# Side-chain changes in a nanobody against the CapF C-terminal domain

A phenylalanine, followed closely by two prolines, marks a surface loop of the bacterial capsular polysaccharide assembling protein CapF C-terminal domain-containing protein. This loop and its neighbouring strands and loops formed the site for a nanobody.

Target sequence: MLEIFELADTGDARGSSFGPPPDFFAERFPLGDLHLTTVLPGAVRGNHFHLERHELLTVLSTGPWSLHWDEGEGTAVHTRAFGPGAVLIRVPLRASHAVRNDGTTPLQVIGMTDGPFDPARPDAYPRDVV

Starting nanobody: QVQLQESGGGLVQAGGSLRLSCAASGRTSNIDVMGWFRKAPGKEREFVAAIMASSGYLYYADSVKGRFAFSRDNAKNTVYLQMNSLKPEDTAVYYCVALLEPGYGGGSRGTYDYWGQGTQVTVSS

This is the structural model for those sequences.
Amino acid sequence: MLEIFELADTGDARGSSFGPPPDFFAERFPLGDLHLTTVLPGAVRGNHFHLERHELLTVLSTGPWSLHWDEGEGTAVHTRAFGPGAVLIRVPLRASHAVRNDGTTPLQVIGMTDGPFDPARPDAYPRDVV
Amino acid sequence: QVQLQESGGGLVQAGGSLRLSCAASGRTSNIDVMGWFRKAPGKEREFVAAIMASSGYLYYADSVKGRFAFSRDNAKNTVYLQMNSLKPEDTAVYYCVALLEPGYGGGSRGTYDYWGQGTQVTVSS
């Protein structure tokens, strides 16, 4: 199942600061790839799933946005709306997922996977959830 | 739609050089990876080289490292494969490939979304 962690803002007058729950990485995540993406107002990023690489997403937004996902082919599509803040998402294999920017300012997504990009055998498959 | 047009193939003697070109046209702004594969008679097609569009990072198959050099022009719509020190084992049809970011089209495949028609490279001994 896809897991969602809304992160607490522990910042101060200098700005926001977010981190994962204290034991989030007790289960090891070997970082193999990192990708940073800006999602412009009204844009959608994602609509894909992986068969071999688990994915962690971090979404940082100053406005409203939504997460759309399934749990595999032929499964129901879920939607959840969010406001400003940071959200950490653990994406299981075969779960298609997408981020839509429902606001008026850009938002940022950091994608991490537990294996490197393999140009001989890419591991990303399209399936629209939004 | 993305269209890929290869050029630069031909016949060359062992030890010689060729430069392959691949021009991409159409909706190219969403290309995540561009690269080259090759298919020799009696073999499965194999990866040769690729570039990650966002970082400029280059990948090479072990069999071509040090002999082939991948490059991209400033427009980022054309990639090149400089093939030096060619061997008879490099004889193959070479295909330009493009991978779009997920969600921008392409088939339901764990492979590259677009393939050129191929260009023949023949290395004689």
């Amino acid at each position: 199942m896809l897991e969602i962690f809304e992160l607490a803002d522990t910042g101060d007058a200098r700005g926001s600061s977010f981190g994962p729950p204290p034991d989030f990485f007790a289960e090891r995540f070997p970082l193999g790839d990192l990708h940073l993406t800006t999602v412009l107002p009204g844009a959608v990023r994602g609509n894909h799933f992986h068969l071999e690489r688990h994915e962690l997403l971090t979404v940082l937004s100053t406005g409203p946005w939504s997460l759309h996902w399934d749990e595999g082919e032929g499964t129901a599509v879920h939607t959840r709306a969010f406001g400003p803040g940071a959200v950490l998402i653990r994406v299981p294999l075969r779960a298609s997922h997408a981020v839509r920017n429902d606001g008026t300012t850009p938002l940022q997504v950091i994608g991490m996977t537990d294996g490197p990009f393999d140009p001989a055998r890419p591991d990303a498959y399209p399936r629209d959830v939004v | 739609q993305v269209q890929l047009q290869e050029s630069g193939g031909g016949l060359v003697q062992a030890g010689g050089s060729l430069r392959l070109s691949c021009a991409a046209s159409g909706r190219t702004s969403n290309i995540d990876v561009m690269g080259w594969f090759r298919k020799a008679p009696g073999k499965e097609r194999e990866f040769v080289a690729a570039i990650m569009a966002s970082s400029g990072y280059l990948y090479y198959a072990d069999s071509v490292k040090g002999r082939f050099a991948f490059s991209r022009d400033n427009a980022k719509n054309t990639v090149y494969l400089q093939m030096n020190s060619l061997k008879p084992e490099d004889t193959a049809v070479y295909y330009c490939v493009a991978l779009l970011e997920p969600g921008y089209g392409g088939g339901s495949r764990g492979t590259y979304d677009y393939w050129g028609q191929g260009t023949q490279v023949t290395v004689s001994s």

All structures and outcomes were computed rather than measured, with each ranking reflecting a predicted interface. Residues are numbered sequentially along each chain, not by an antibody scheme.

Initially, the nanobody's Val33, Met52, Tyr59 and Leu99 surrounded target Phe117, and its Glu101 formed a salt bridge with target Arg45. Each mutant was compared with the baseline, the best design up to that point.

## Tyr59Leu, Leu99Ile and Gly110Leu

This mutant ranked far worse and was discarded. Tyr59 in CDR2 and Leu99 in CDR3 had both rested on target Phe117, while Gly110 in CDR3 grazed target Pro122 and Tyr125. No reliable pose emerged, leaving the responsible change unknown.

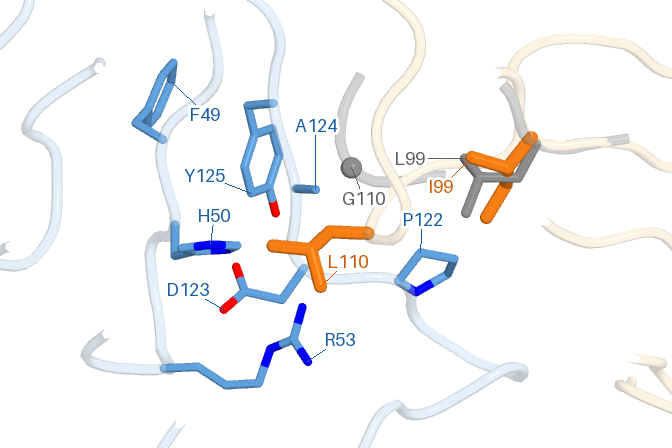
Gly110Leu and Leu99Ile on the baseline pose near target Pro122 and Tyr125, with old side chains gray, new ones orange and target residues blue. These views use one predicted model apiece and draw its polar contacts as dashes; the text follows the consensus of the predictions, so the two can differ.

## Tyr59Met and Tyr104Leu

The pair ranked better and became the baseline. Met59 covered target Phe117 and Pro119 as tyrosine had, its flexible, nonpolar chain perhaps fitting these rings more easily. In CDR3, Leu104 gave up the tyrosine's faint contact with target Arg45. Neither change was isolated.

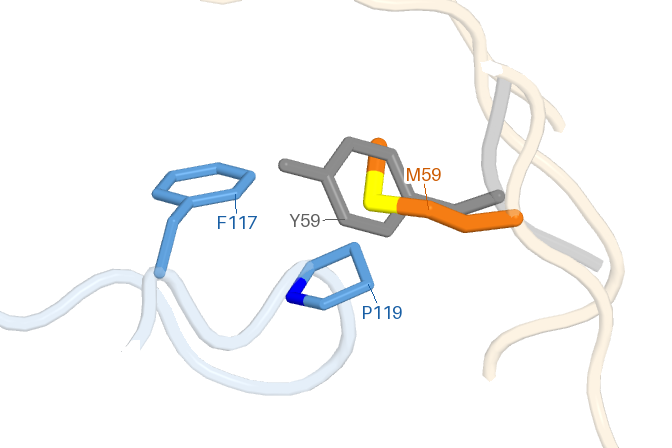
Tyr59Met beside target Phe117 and Pro119.

## Gly103Ala and Gly110Phe

Replacing these CDR3 glycines gave a far worse ranking, with no dependable pose. Gly103 had brushed target Gly46, and Gly110 the target's Arg121, Pro122 and Tyr125. Added side chains may have crowded the interface or restricted the loop.

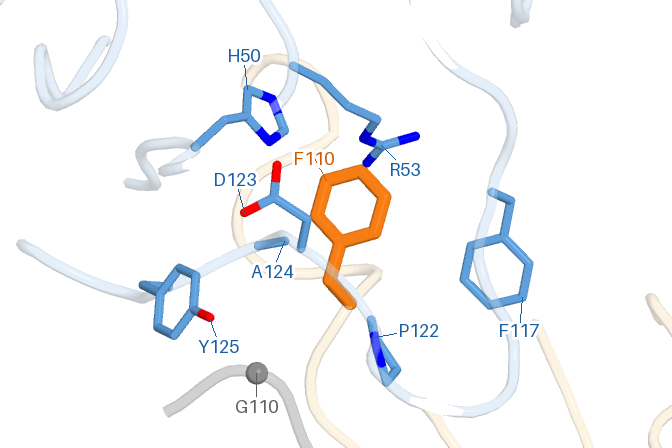
Gly110Phe on the baseline pose near target Pro122, Ala124 and Tyr125.

## Met34Ile and Met59Tyr

The mutant ranked worse, so both methionines stayed. Position 34 in CDR1 made no lasting target contact with either residue, and the restored Tyr59 still lay on target Phe117 and Pro119. The result was consistent with a preference for Met59, although the contacts did not explain it and Ile34 may have contributed.

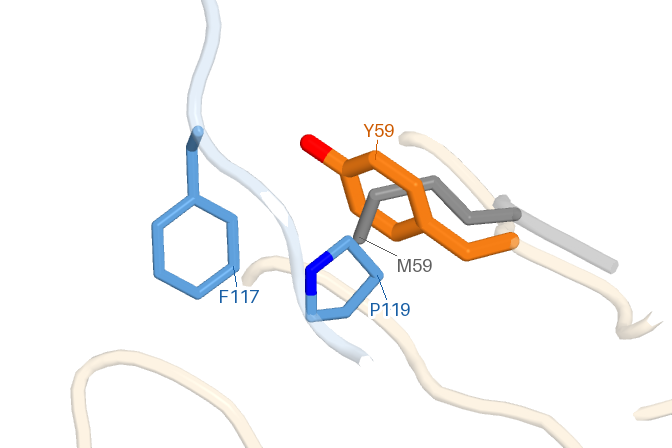
Met59Tyr against target Phe117 and Pro119.

## Met59Leu and Tyr112Ile

Together these ranked far worse, and the complex could not be modelled with confidence. Tyr112 in CDR3 had hydrogen-bonded to the backbone of target Pro119 and packed against it and Pro122. Isoleucine has neither hydroxyl nor ring, a plausible cause, but leucine at 59 had now appeared in two unplaced mutants.

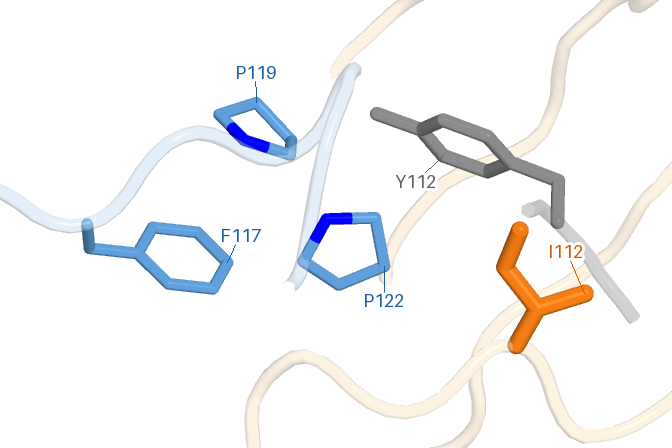
Tyr112Ile near target Phe117, Pro119 and Pro122.

## Gly110Asn and Thr111Asn

The double asparagine mutant ranked far worse and lacked a convincing pose. Both original CDR3 residues had only skimmed the target around Pro122, which suggested a problem of space or loop shape more than lost contacts.

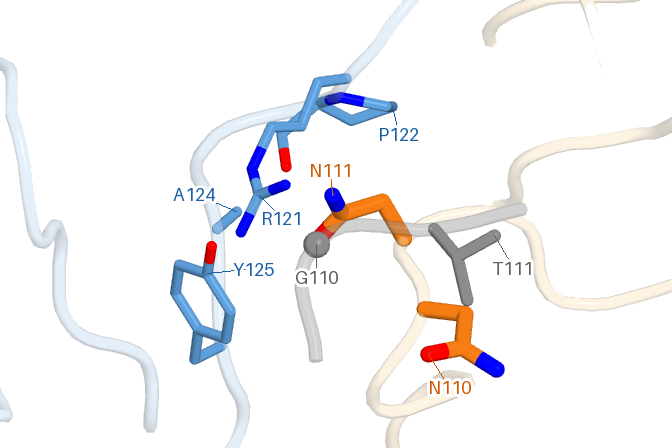
Gly110Asn and Thr111Asn on the baseline pose near target Arg121, Pro122 and Tyr125.

## Pro102Gly and Gly110Ser

These changes ranked far worse, leaving the placement uncertain. Pro102 in CDR3 had leaned on target His48, and glycine removed both its ring and its rigidity. Even a small serine at 110 may also have hindered the loop.

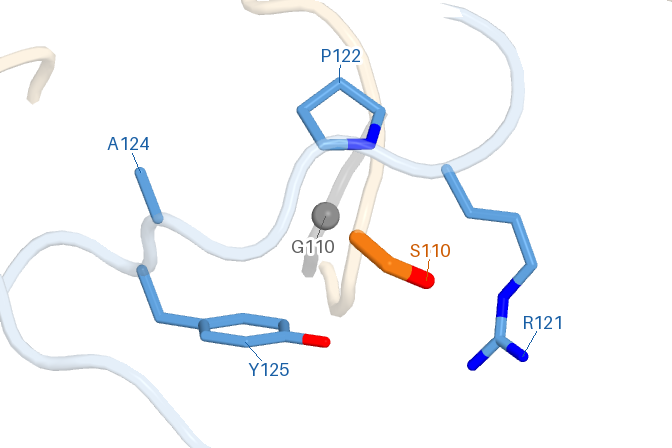
Gly110Ser near target Arg121, Pro122, Ala124 and Tyr125.

## Leu99Ile and Thr111Val

Although conservative, this pair ranked far worse and yielded no trustworthy pose. Leu99 had spanned target Phe117 and Pro122, and isoleucine, branching nearer the backbone, may have fitted poorly there. Val111 also removed a hydroxyl from a position just touching target Pro122.

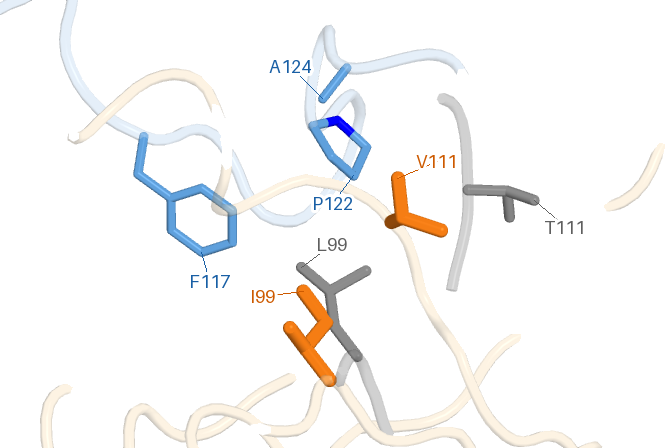
Leu99Ile and Thr111Val near target Phe117, Pro122 and Ala124.

## Asp32Tyr, Gly106Pro and Ser108Ala

The mutant ranked better, and all three changes were carried forward. In CDR1, Asp32 had made no stable contact, whereas Tyr32 packed against target His35 and Phe117, a likely benefit of placing a ring beside rings. In CDR3, Pro106 had no steady contact but may have stiffened the loop, and Ala108 lightly touched target Ala124 as well as Pro126.

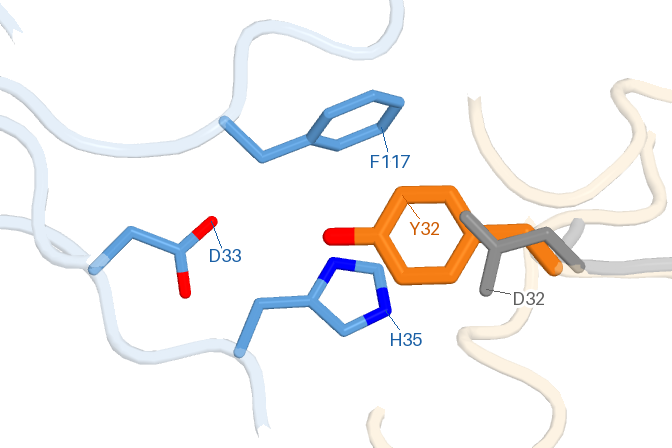
Asp32Tyr beside target Asp33, His35 and Phe117.

## Glu101Asp and Gly103Tyr

This CDR3 pair ranked better and was adopted. Glu101 had by then been hydrogen-bonding to target His35, a bond Asp101 preserved. Where Gly103 had scarcely reached the target, Tyr103 packed on His35 and hydrogen-bonded to target Asp33 and Arg53, suiting a patch both aromatic and polar.

Neighbouring residues also adjusted. Pro102 exchanged its packing on target His48 for a backbone hydrogen bond, while Leu104 met target Thr37 and paired backbones with target Gly46. The gain may therefore have been spread along the loop.

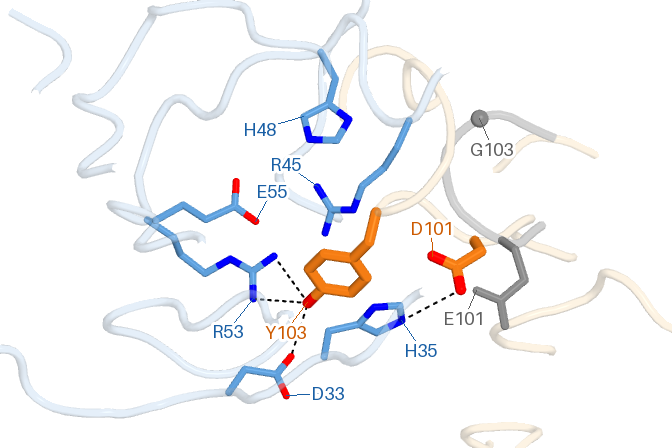
Glu101Asp and Gly103Tyr near target Asp33, His35 and Arg53, with the old binder superposed on the new pose.

## Val33Ala and Met52Arg

A better ranking made this mutant the baseline. Both nanobody positions kept their packing on target Phe117, and Arg52 in CDR2 added a salt bridge to target Asp33, which lost its bond to Tyr103. Arginine plausibly suited the spot by combining a long nonpolar stem with a positive tip, and the smaller Ala33 may have made room.

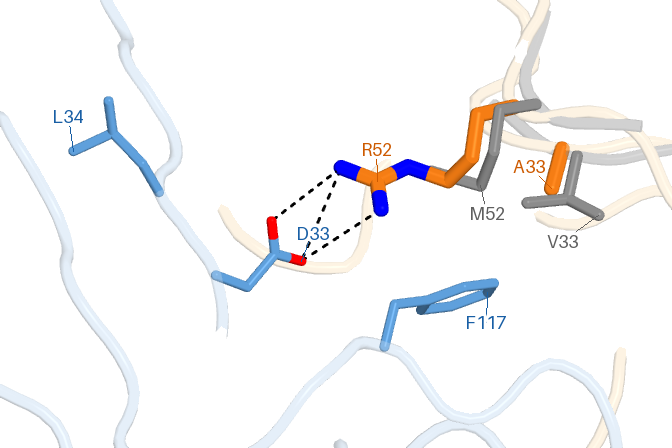
Met52Arg and Val33Ala beside target Asp33, Leu34 and Phe117.

## Arg52Asn and Leu104Val

The shorter side chains ranked far worse and were rejected. Val104 retained leucine's contacts with target Thr37, Arg45 and Gly46. Asn52 lost both the salt bridge and the Phe117 packing, making it the likelier cause, even though Tyr103 regained its bond to target Asp33.

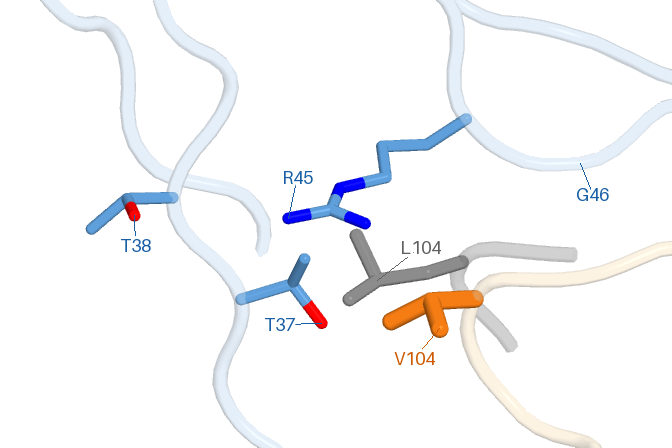
Leu104Val near target Thr37, Arg45 and Gly46.

## Leu99Glu and Gly110Ser

This combination ranked far worse, without a credible pose. Glutamate brought charge to a position that had rested on the nonpolar target Phe117 and Pro122. Gly110 now paired backbones with target Ala124, an arrangement serine may have disturbed.

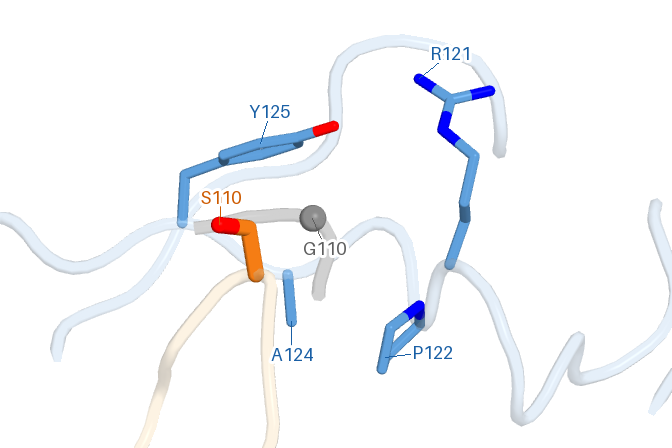
Gly110Ser near target Pro122, Ala124 and Tyr125.

## Tyr32Phe and Tyr103Val

Exchanging both tyrosines ranked far worse. Phe32 preserved the packing on target His35 and Phe117. Val103 touched target His35 and Gly111 and bonded to His48 through its backbone, but lost the bond to target Arg53. The nanobody's Arg52 also left Phe117, Pro102 lost its His48 bond, and Pro106 left target Pro126. A new salt bridge from Asp101 to target Arg45 evidently did not compensate.

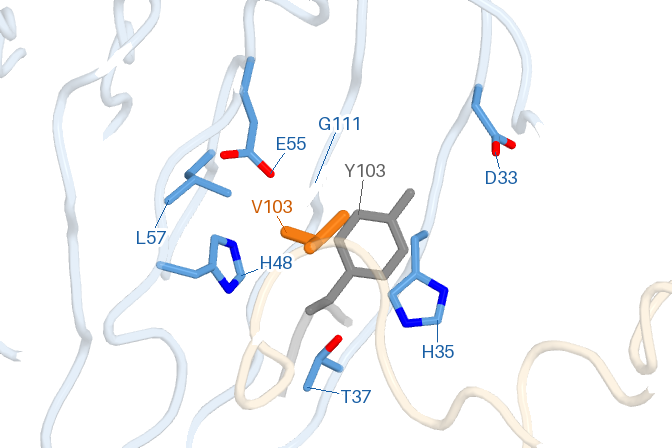
Tyr103Val near target His35, His48 and Gly111.

## Tyr103Asp and Pro106Gly

The mutant ranked far worse and was not kept. Asp103 abandoned target His35 and Arg53 for Arg45, Gly46 and His48, and Gly106 lost the proline's packing on target Pro126. Although Pro102 gained contact with target Ala124, Leu104 lost target Thr37 and Gly46, and Gly105 its bond to His48. The loop appeared to have slipped without its two rings.

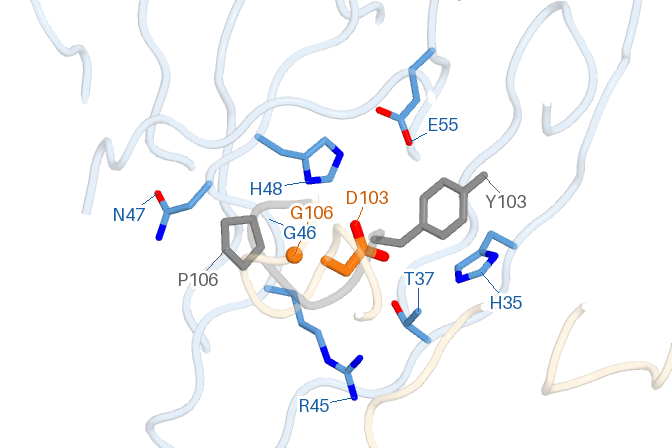
Tyr103Asp and Pro106Gly near target His35, Arg45 and His48.

## Gly107Tyr and Gly110Val

These larger CDR3 residues ranked far worse and left the pose unresolved. Gly107 had grazed target Ala124 and Pro126, and Gly110 had bonded to the Ala124 backbone. So close an approach probably left little room for bulk.

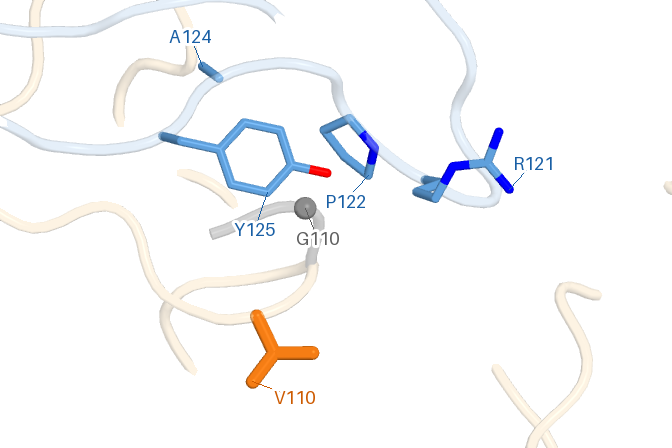
Gly110Val on the baseline pose near target Pro122, Ala124 and Tyr125.

## The resulting design

The best design was the Val33Ala and Met52Arg mutant, which also carried Asp32Tyr, Tyr59Met, Glu101Asp, Gly103Tyr, Tyr104Leu, Gly106Pro and Ser108Ala. It ranked far better than the start, with a confidently predicted interface.

Final nanobody: QVQLQESGGGLVQAGGSLRLSCAASGRTSNIYAMGWFRKAPGKEREFVAAIRASSGYLMYADSVKGRFAFSRDNAKNTVYLQMNSLKPEDTAVYYCVALLDPYLGPGARGTYDYWGQGTQVTVSS

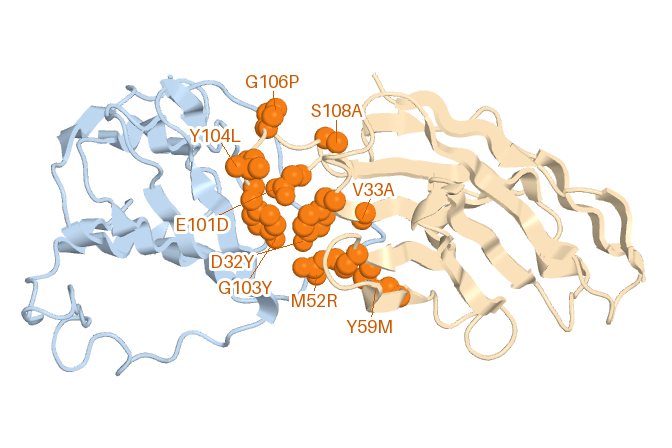
The final complex, with the target pale blue, the nanobody pale orange and changed side chains as orange spheres.

## What the target wants

The predictions favored nonpolar cover for the target loop from Phe117 to Pro122. The nanobody supplied it through Tyr32, Ala33, Met59, Leu99 and framework Phe37 and Phe47, with Tyr112 adding a hydrogen bond to the target backbone. At the polar edge, they favored a long cation at 52 for target Asp33, a hydrogen-bond acceptor at 101 for target His35, and tyrosine at 103 for target His35 and Arg53.

CDR3 shape also appeared to matter. Pro102, Leu104 and Gly105 made backbone bonds to target His48 or Gly46, Pro106 rested on target Pro126, and nanobody residues 108 to 110 bonded to the backbone of target Ala124.

The predictions argued against shortening Arg52, Tyr103 or Tyr112, placing leucine at 59, and replacing Leu99 or Gly110. Every mutant lacking Gly110 lost its reliable pose, but because changes always came in combination, each of these preferences remained an inference.